Designing a minibinder against an SCP2 domain-containing protein

A tryptophan on a helix of the target, an SCP2 domain-containing protein, is the landmark of this site, which mixes hydrophobic and charged side chains. All structures and binding effects here are computed, not measured, and may be mistaken.

Target sequence: MEPPPGLTCRDAIRGMPLAFNAHAAAGLRAVIQFRITGAEPGDYYLRIAGGECFFHEGVFDKPDVSIHARSEVWLAIAHGELDGTLAYLTGRYRVEGNVWLLIRLKSLFSATGKA

Starting binder sequence: LEKEVEQFKKMSREEQKEGISLMREAVKLFEKLAREEMTKEEAQRHIKRFNAFKLLLKIAEKIYQ

This is the structural model for those sequences.
């Protein structure tokens, strides 16, 4: 299910745990940080452990990967209008840390309604 | 590059297989976009990152095998 018009970037990220694929994440312990700028700035992180994924506001001390994106860009990814890895390759956002976690986002959050 | 290779080595076999598959897909998407929708200047702007990405994939495939 695609997010409705008017969905904020915060809401898109907050909803990602609903699309979490625990099978794909078997054994994974990771923190994925989002540093969002642009029209709707904010800092959020997803904490993955024990087959579960939880949304938090703020900045985690030592995240495994940090994604630095304008809100407009991340919303386009959440709406399926832009492929996340292709957007990375074409410089639409910046990533620090474990690039393998970035690459795996598509499978880790693969249930219907990816945020 | 060495950090990304070390990170790959720490992944399980299943995670490695998945990562390689996803990288291959991304390479195909980039090559299609570059061929069909980018000007030469646009493609050149991203080529350094893309070549680094492809090199990592090649190394990962060698380690996985």
């Amino acid at each position: 299910m695609e997010p409705p018009p008017g969905l904020t970037c915060r809401d898109a990220i907050r909803g990602m745990p609903l699309a979490f694929n625990a099978h794909a994440a078997a054994g994974l312990r990771a923190v994925i940080q989002f540093r969002i700028t642009g029209a709707e700035p904010g800092d959020y992180y997803l904490r993955i452990a024990g087959g579960e994924c939880f949304f938090h506001e703020g900045v985690f001390d030592k995240p495994d990967v940090s994604i630095h994106a304008r809100s407009e860009v991340w919303l386009a990814i959440a709406h399926g209008e832009l492929d996340g890895t292709l957007a990375y390759l074409t410089g639409r956002y910046r990533v620090e840390g474990n690039v393998w976690l970035l690459i795996r986002l598509k499978s880790l959050f693969s249930a219907t309604g990816k945020a | 590059l060495e950090k990304e290779v070390e990170q790959f080595k720490k992944m399980s076999r299943e995670e490695q297989k998945e990562g390689i598959s996803l990288m291959r897909e991304a390479v195909k998407l980039f090559e299609k976009l570059a061929r069909e929708e980018m000007t030469k200047e646009e493609a050149q702007r991203h080529i350094k990152r893309f070549n680094a990405f492809k090199l990592l994939l090649k190394i990962a495939e060698k380690i996985y095998q």

The binder has 65 residues in three helices, so any higher residue number belongs to the target. Each variant makes one or more replacements in the incumbent, the best binder so far, and these carry forward only if it becomes the new incumbent.

Q: Is the E18→K variant predicted to be a stronger binder than the starting design, or a weaker one?

A: A much weaker one. E18, in helix 2, forms a salt bridge with target R104 and a hydrogen bond to S107. Lysine finds no lasting partner, and binder L22 also loses contact with R104. Repulsion between the two positive charges probably contributes.

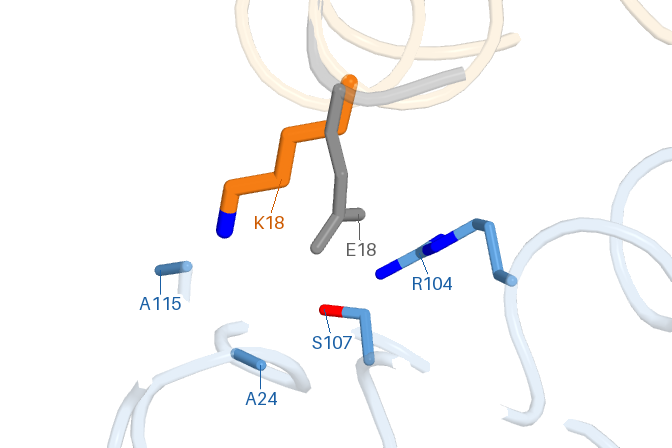
E18→K is shown with the old side chain gray, the new one orange and target residues, including R104 and S107, blue. Each close-up shows one of several predicted models, with close polar atoms joined by dashes; the discussion ignores those that don't recur across predictions.

Q: Is the variant with Q7→H and F8→L expected to bind more tightly than the incumbent?

A: No; predicted binding is weaker. In helix 1, position 7 still touches target N98 and position 8 still touches W100. Leucine may cover the tryptophan ring less well than phenylalanine, but the unchanged contacts single out neither replacement.

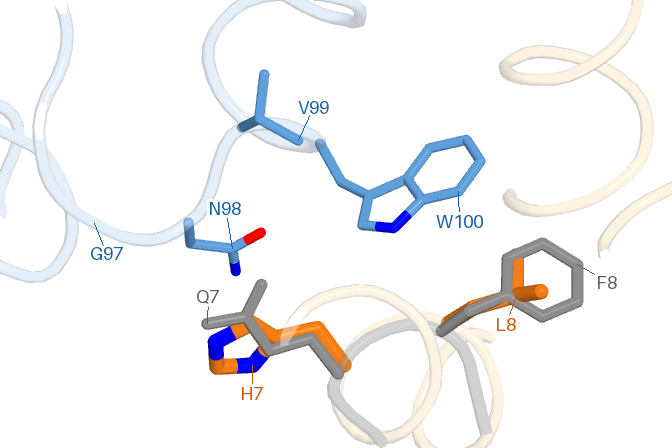
Q7→H and F8→L are shown with target N98 and W100.

Q: Rate R49→K for predicted binding: helps, hurts, or neutral?

A: Neutral, so the incumbent stays. Like arginine, lysine at this helix 3 position hydrogen-bonds to the backbone of target Y88 and lies against Y88 and L89. Either long, positively charged side chain apparently serves.

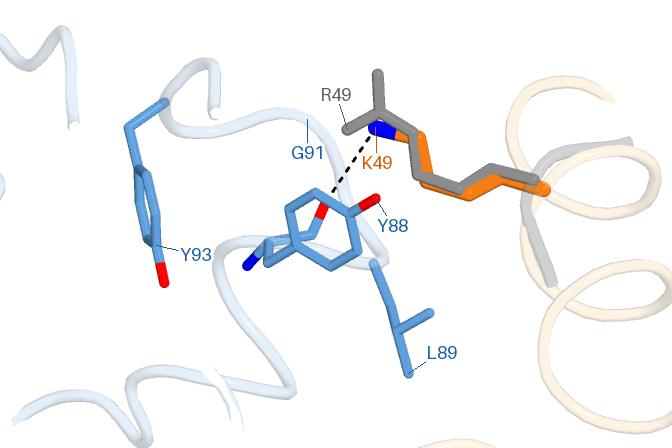
R49→K is shown with target Y88 and L89.

Q: Which better describes the L22→W variant as modelled: stronger than the incumbent, or weaker?

A: Far weaker. L22, in helix 2, rests against target I103 and R104. Tryptophan keeps I103 but trades R104 for T85, to which it hydrogen-bonds. Binder E18 loses its salt bridge, and M23 and F30 lose some packing, suggesting that the bulky ring disturbs its surroundings.

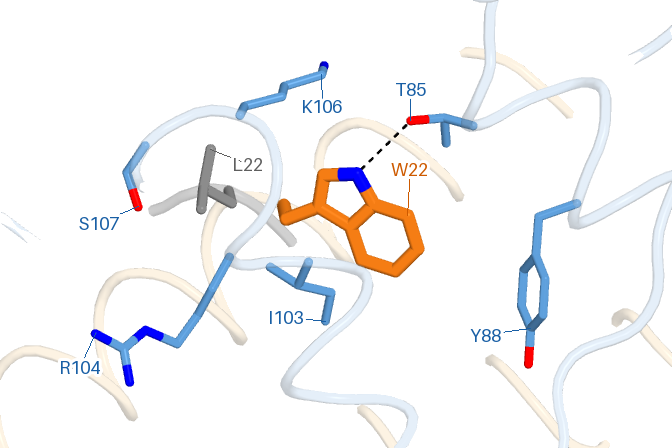
L22→W is shown with target T85, I103 and R104.

Q: Does the M23→W variant bind the target more tightly than the incumbent in the prediction?

A: No; computed binding is weaker. M23, in helix 2, touches target W100 and I103, and tryptophan also reaches Y88 and V99. Despite further gains elsewhere, binder E18 loses its hydrogen bond to S107, and E15 and A26 lose packing. The larger ring may shift how the helix sits.

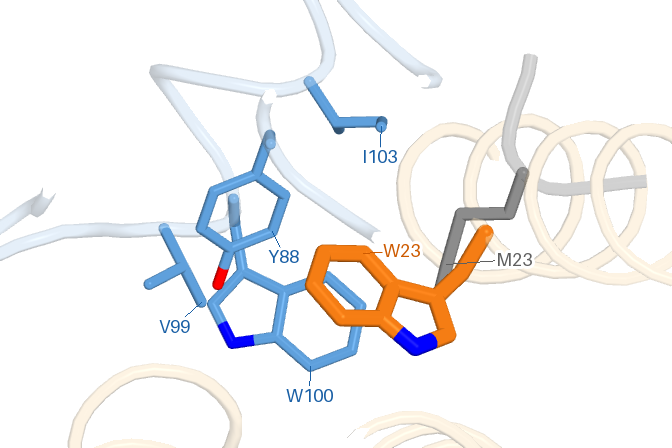
M23→W is shown with target Y88, V99, W100 and I103.

Q: Is Q7→N with A43→V predicted to help, hurt, or be neutral?

A: It helps, and this variant becomes the incumbent. The shorter amide at position 7 still meets target N98, while position 43, in helix 3, has no persistent target contact before or after. Binder E18 gains packing against S107, and H46 gains a hydrogen bond to the T90 backbone. The benefit may be indirect, and neither replacement can be credited alone.

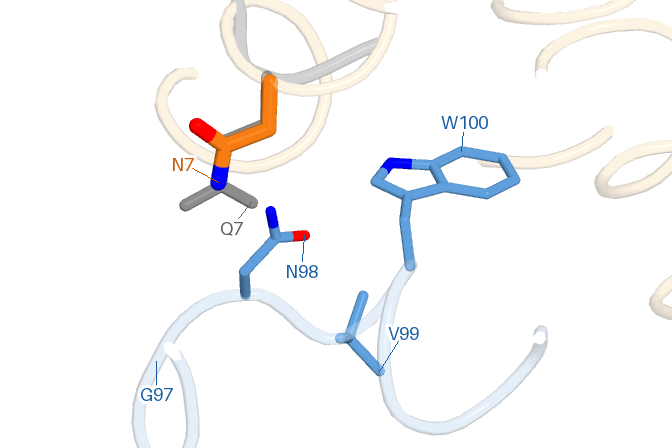
Q7→N is shown with target N98, V99 and W100.

Q: Do E4→F and E15→M together give a stronger or a weaker predicted binder than the incumbent?

A: A much weaker one. In helix 1, phenylalanine keeps the contacts of E4 and adds packing against target W100. In helix 2, methionine touches target A26 and R104 but cannot form the salt bridge E15 makes with R104. Binder L29, F50 and F53 also lose contacts. The missing charge pair is a plausible cause, though it is not isolated.

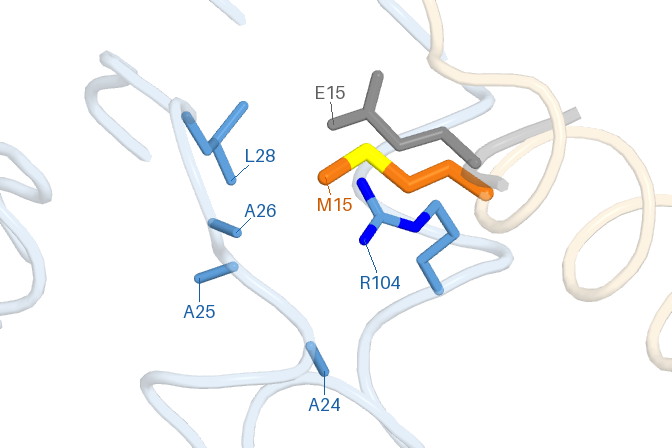
E15→M is shown with target A26 and R104.

Q: Is the E18→Y variant computed to bind more tightly than the incumbent?

A: No; predicted binding is far weaker. Tyrosine still leans on target S107 but loses both the hydrogen bond to it and the salt bridge with R104. Since a neutral ring and a positive lysine both fare badly, the carboxylate itself seems to matter.

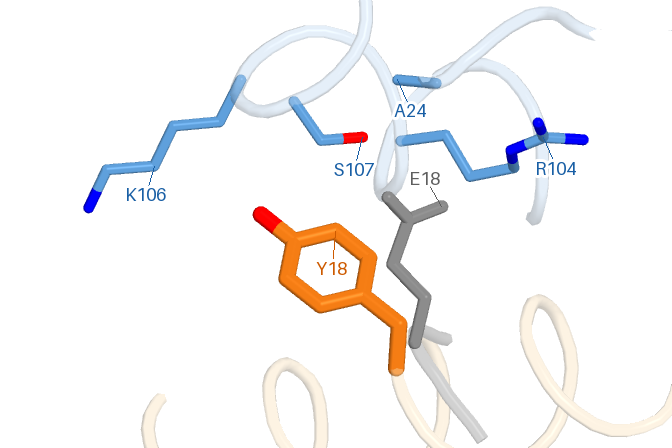
E18→Y is shown with target R104 and S107.

Q: Rate the predicted effect of N7→Q with Y64→A: helps, hurts, or neutral?

A: Hurts. The restored glutamine touches target N98 as asparagine does, and neither residue at position 64, in helix 3, holds a target contact. The contacts do not explain the decline, which could come from either replacement.

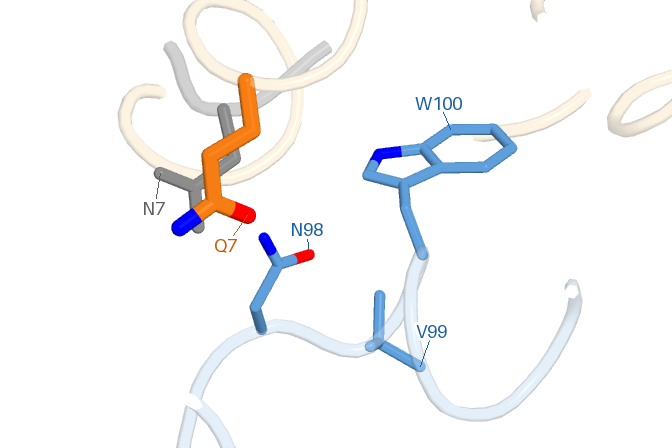
N7→Q is shown with target N98, V99 and W100.

Q: Is the M23→V variant expected to be stronger than the incumbent, or weaker?

A: Weaker. Valine still touches target W100 and I103, but binder F50 loses contact with L89. With both a larger and a smaller side chain doing worse, methionine's length and flexibility seem to suit this space.

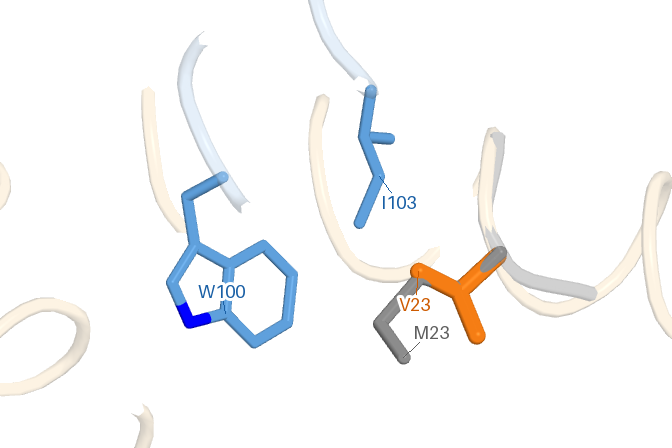
M23→V is shown with target W100 and I103.

Q: Does L56→M tighten modelled binding relative to the incumbent?

A: No, it is essentially unchanged, and leucine stays. L56, in helix 3, lies against target W100, and methionine reaches V99 as well. Either hydrophobic side chain seems adequate, and the added contact brings no evident benefit.

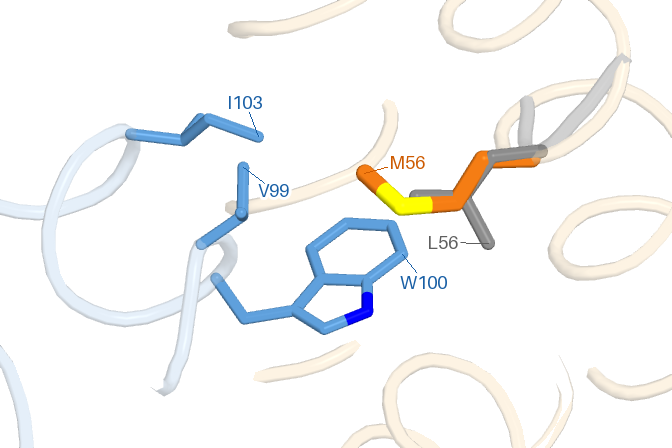
L56→M is shown with target V99 and W100.

Q: Rate L29→F with F30→L for computed binding: helps, hurts, or neutral?

A: Hurts badly. In helix 2, position 29 keeps target D83 but loses L86, while position 30 keeps L89 but loses L86 and T90. The swap preserves composition, so the placement of each hydrophobic shape appears to matter, though the two effects cannot be separated.

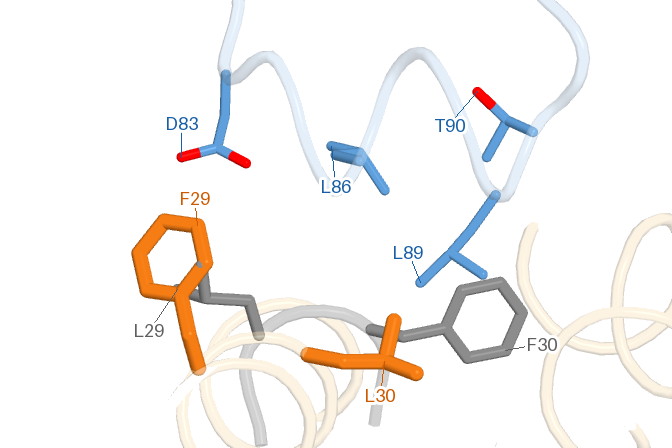
L29→F and F30→L are shown with target D83, L86, L89 and T90.

Q: With N7→G and L22→W, is the binder predicted to be stronger than the incumbent, or weaker?

A: Far weaker. Glycine gives up target N98 and only grazes W100. Leucine 22 touches I103 and K106 in this incumbent, whereas tryptophan again meets I103 and T85, and binder E18 loses its links to R104 and S107. This echoes L22→W alone, leaving glycine's share uncertain.

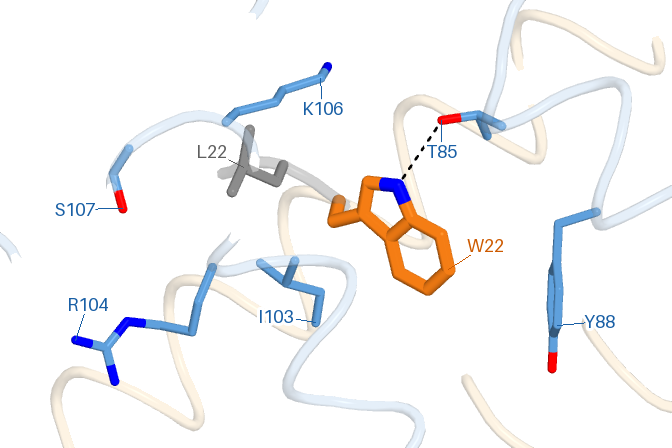
L22→W is shown with target T85, I103, K106 and S107.

Q: Is the variant with E4→K and F53→I expected to bind more tightly than the incumbent?

A: No; predicted binding is much weaker. Lysine preserves the contacts of E4 with target V99 and W100. F53, in helix 3, spans T85, L89 and I103, but isoleucine reaches only Y88, and helix 2 loses some packing. Loss of the ring is the likelier cause.

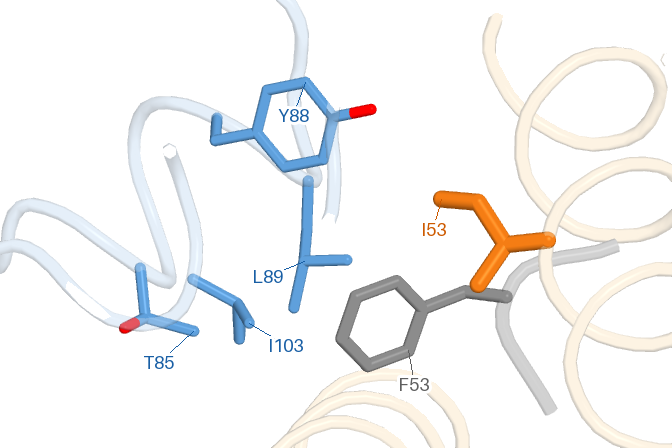
F53→I is shown with target T85, Y88, L89 and I103.

Q: Is N7→R with F53→W predicted to help, hurt, or be neutral?

A: It hurts greatly. Arginine keeps target N98 and adds a hydrogen bond to the G97 backbone, while tryptophan adds Y88 to the partners of F53. However, binder E18 loses packing against S107, and F50 against L89. Crowding is possible, but the contacts give no clear explanation.

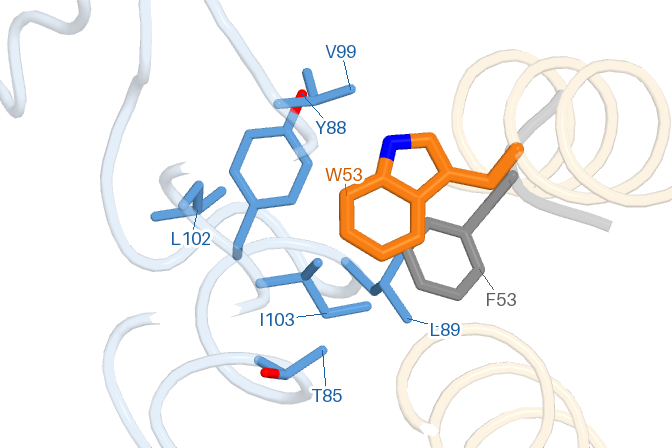
F53→W is shown with target T85, Y88, L89 and I103.

Q: Which better describes the E4→P variant as modelled: stronger than the incumbent, or weaker?

A: Stronger, and it becomes the incumbent. Proline keeps the backbone hydrogen bond to target W100 and loses the packing against V99, so the contacts do not account for the gain. Its rigid ring may steady the start of helix 1, where proline is generally better tolerated than mid-helix.

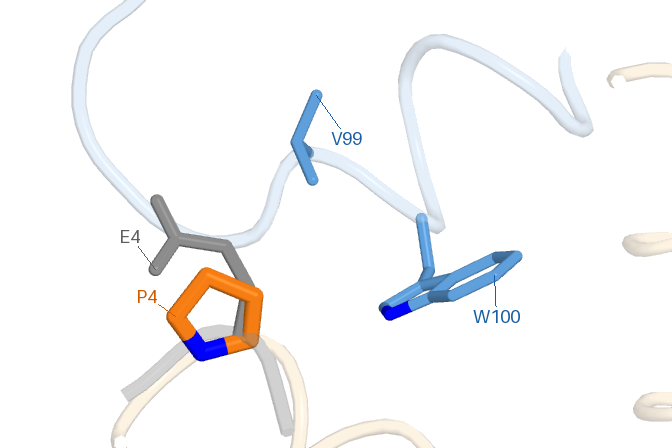
E4→P is shown with target V99 and W100.

Q: Do E25→L and F53→I together tighten predicted binding relative to the incumbent?

A: No; it is far weaker. E25, in helix 2, forms a salt bridge with target K106, while leucine finds no stable partner. Isoleucine 53 loses T85 and I103 and merely brushes Y88 and L89. Both the lost charge pair and the poorer packing may contribute.

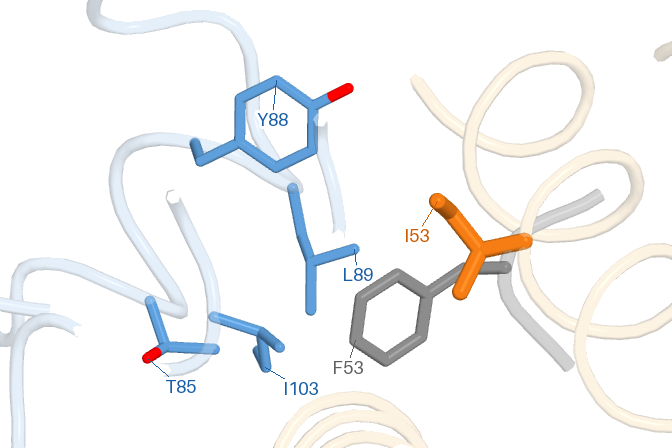
F53→I is shown with target T85, Y88, L89 and I103.

The best design overall carries E4→P, Q7→N and A43→V. It is predicted to bind far better than the starting design, and its interface is modelled with confidence.

Final binder sequence: LEKPVENFKKMSREEQKEGISLMREAVKLFEKLAREEMTKEEVQRHIKRFNAFKLLLKIAEKIYQ

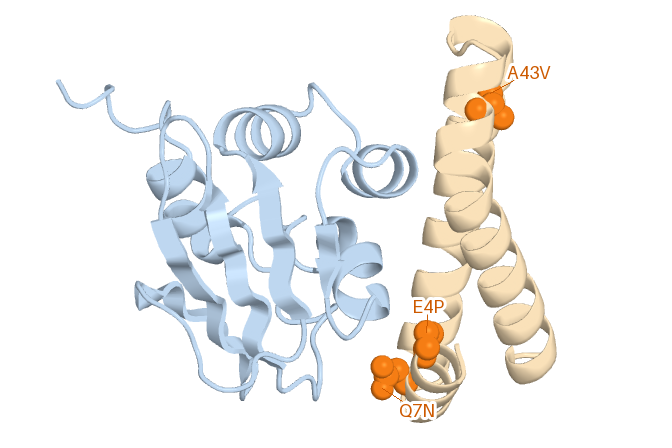
The whole final complex is shown with the target pale blue, the binder pale orange and the side chains that differ from the start as orange spheres.

The predictions favor a closely fitted hydrophobic face with acidic partners for the target's positive charges. Binder F8, M11, M23, L56 and A60 surround target W100, while L22, M23 and F53 cover I103. Binder L29, F30 and F53 fit the stretch from T85 to T90. Glutamates at 15 and 18 pair with target R104 and one at 25 pairs with K106, with the clearest evidence for E18.

The predictions also favor proline at 4, and asparagine at 7 together with valine at 43. They tolerate arginine or lysine at 49 and leucine or methionine at 56. They disfavor removing the charge at 18, tryptophan at 22 or 23, valine at 23, and swapping residues 29 and 30. Phenylalanine looks safest at 53, although it is only ever replaced alongside another residue. Extra bulk is best avoided where it gains contacts at the expense of existing salt bridges and hydrogen bonds.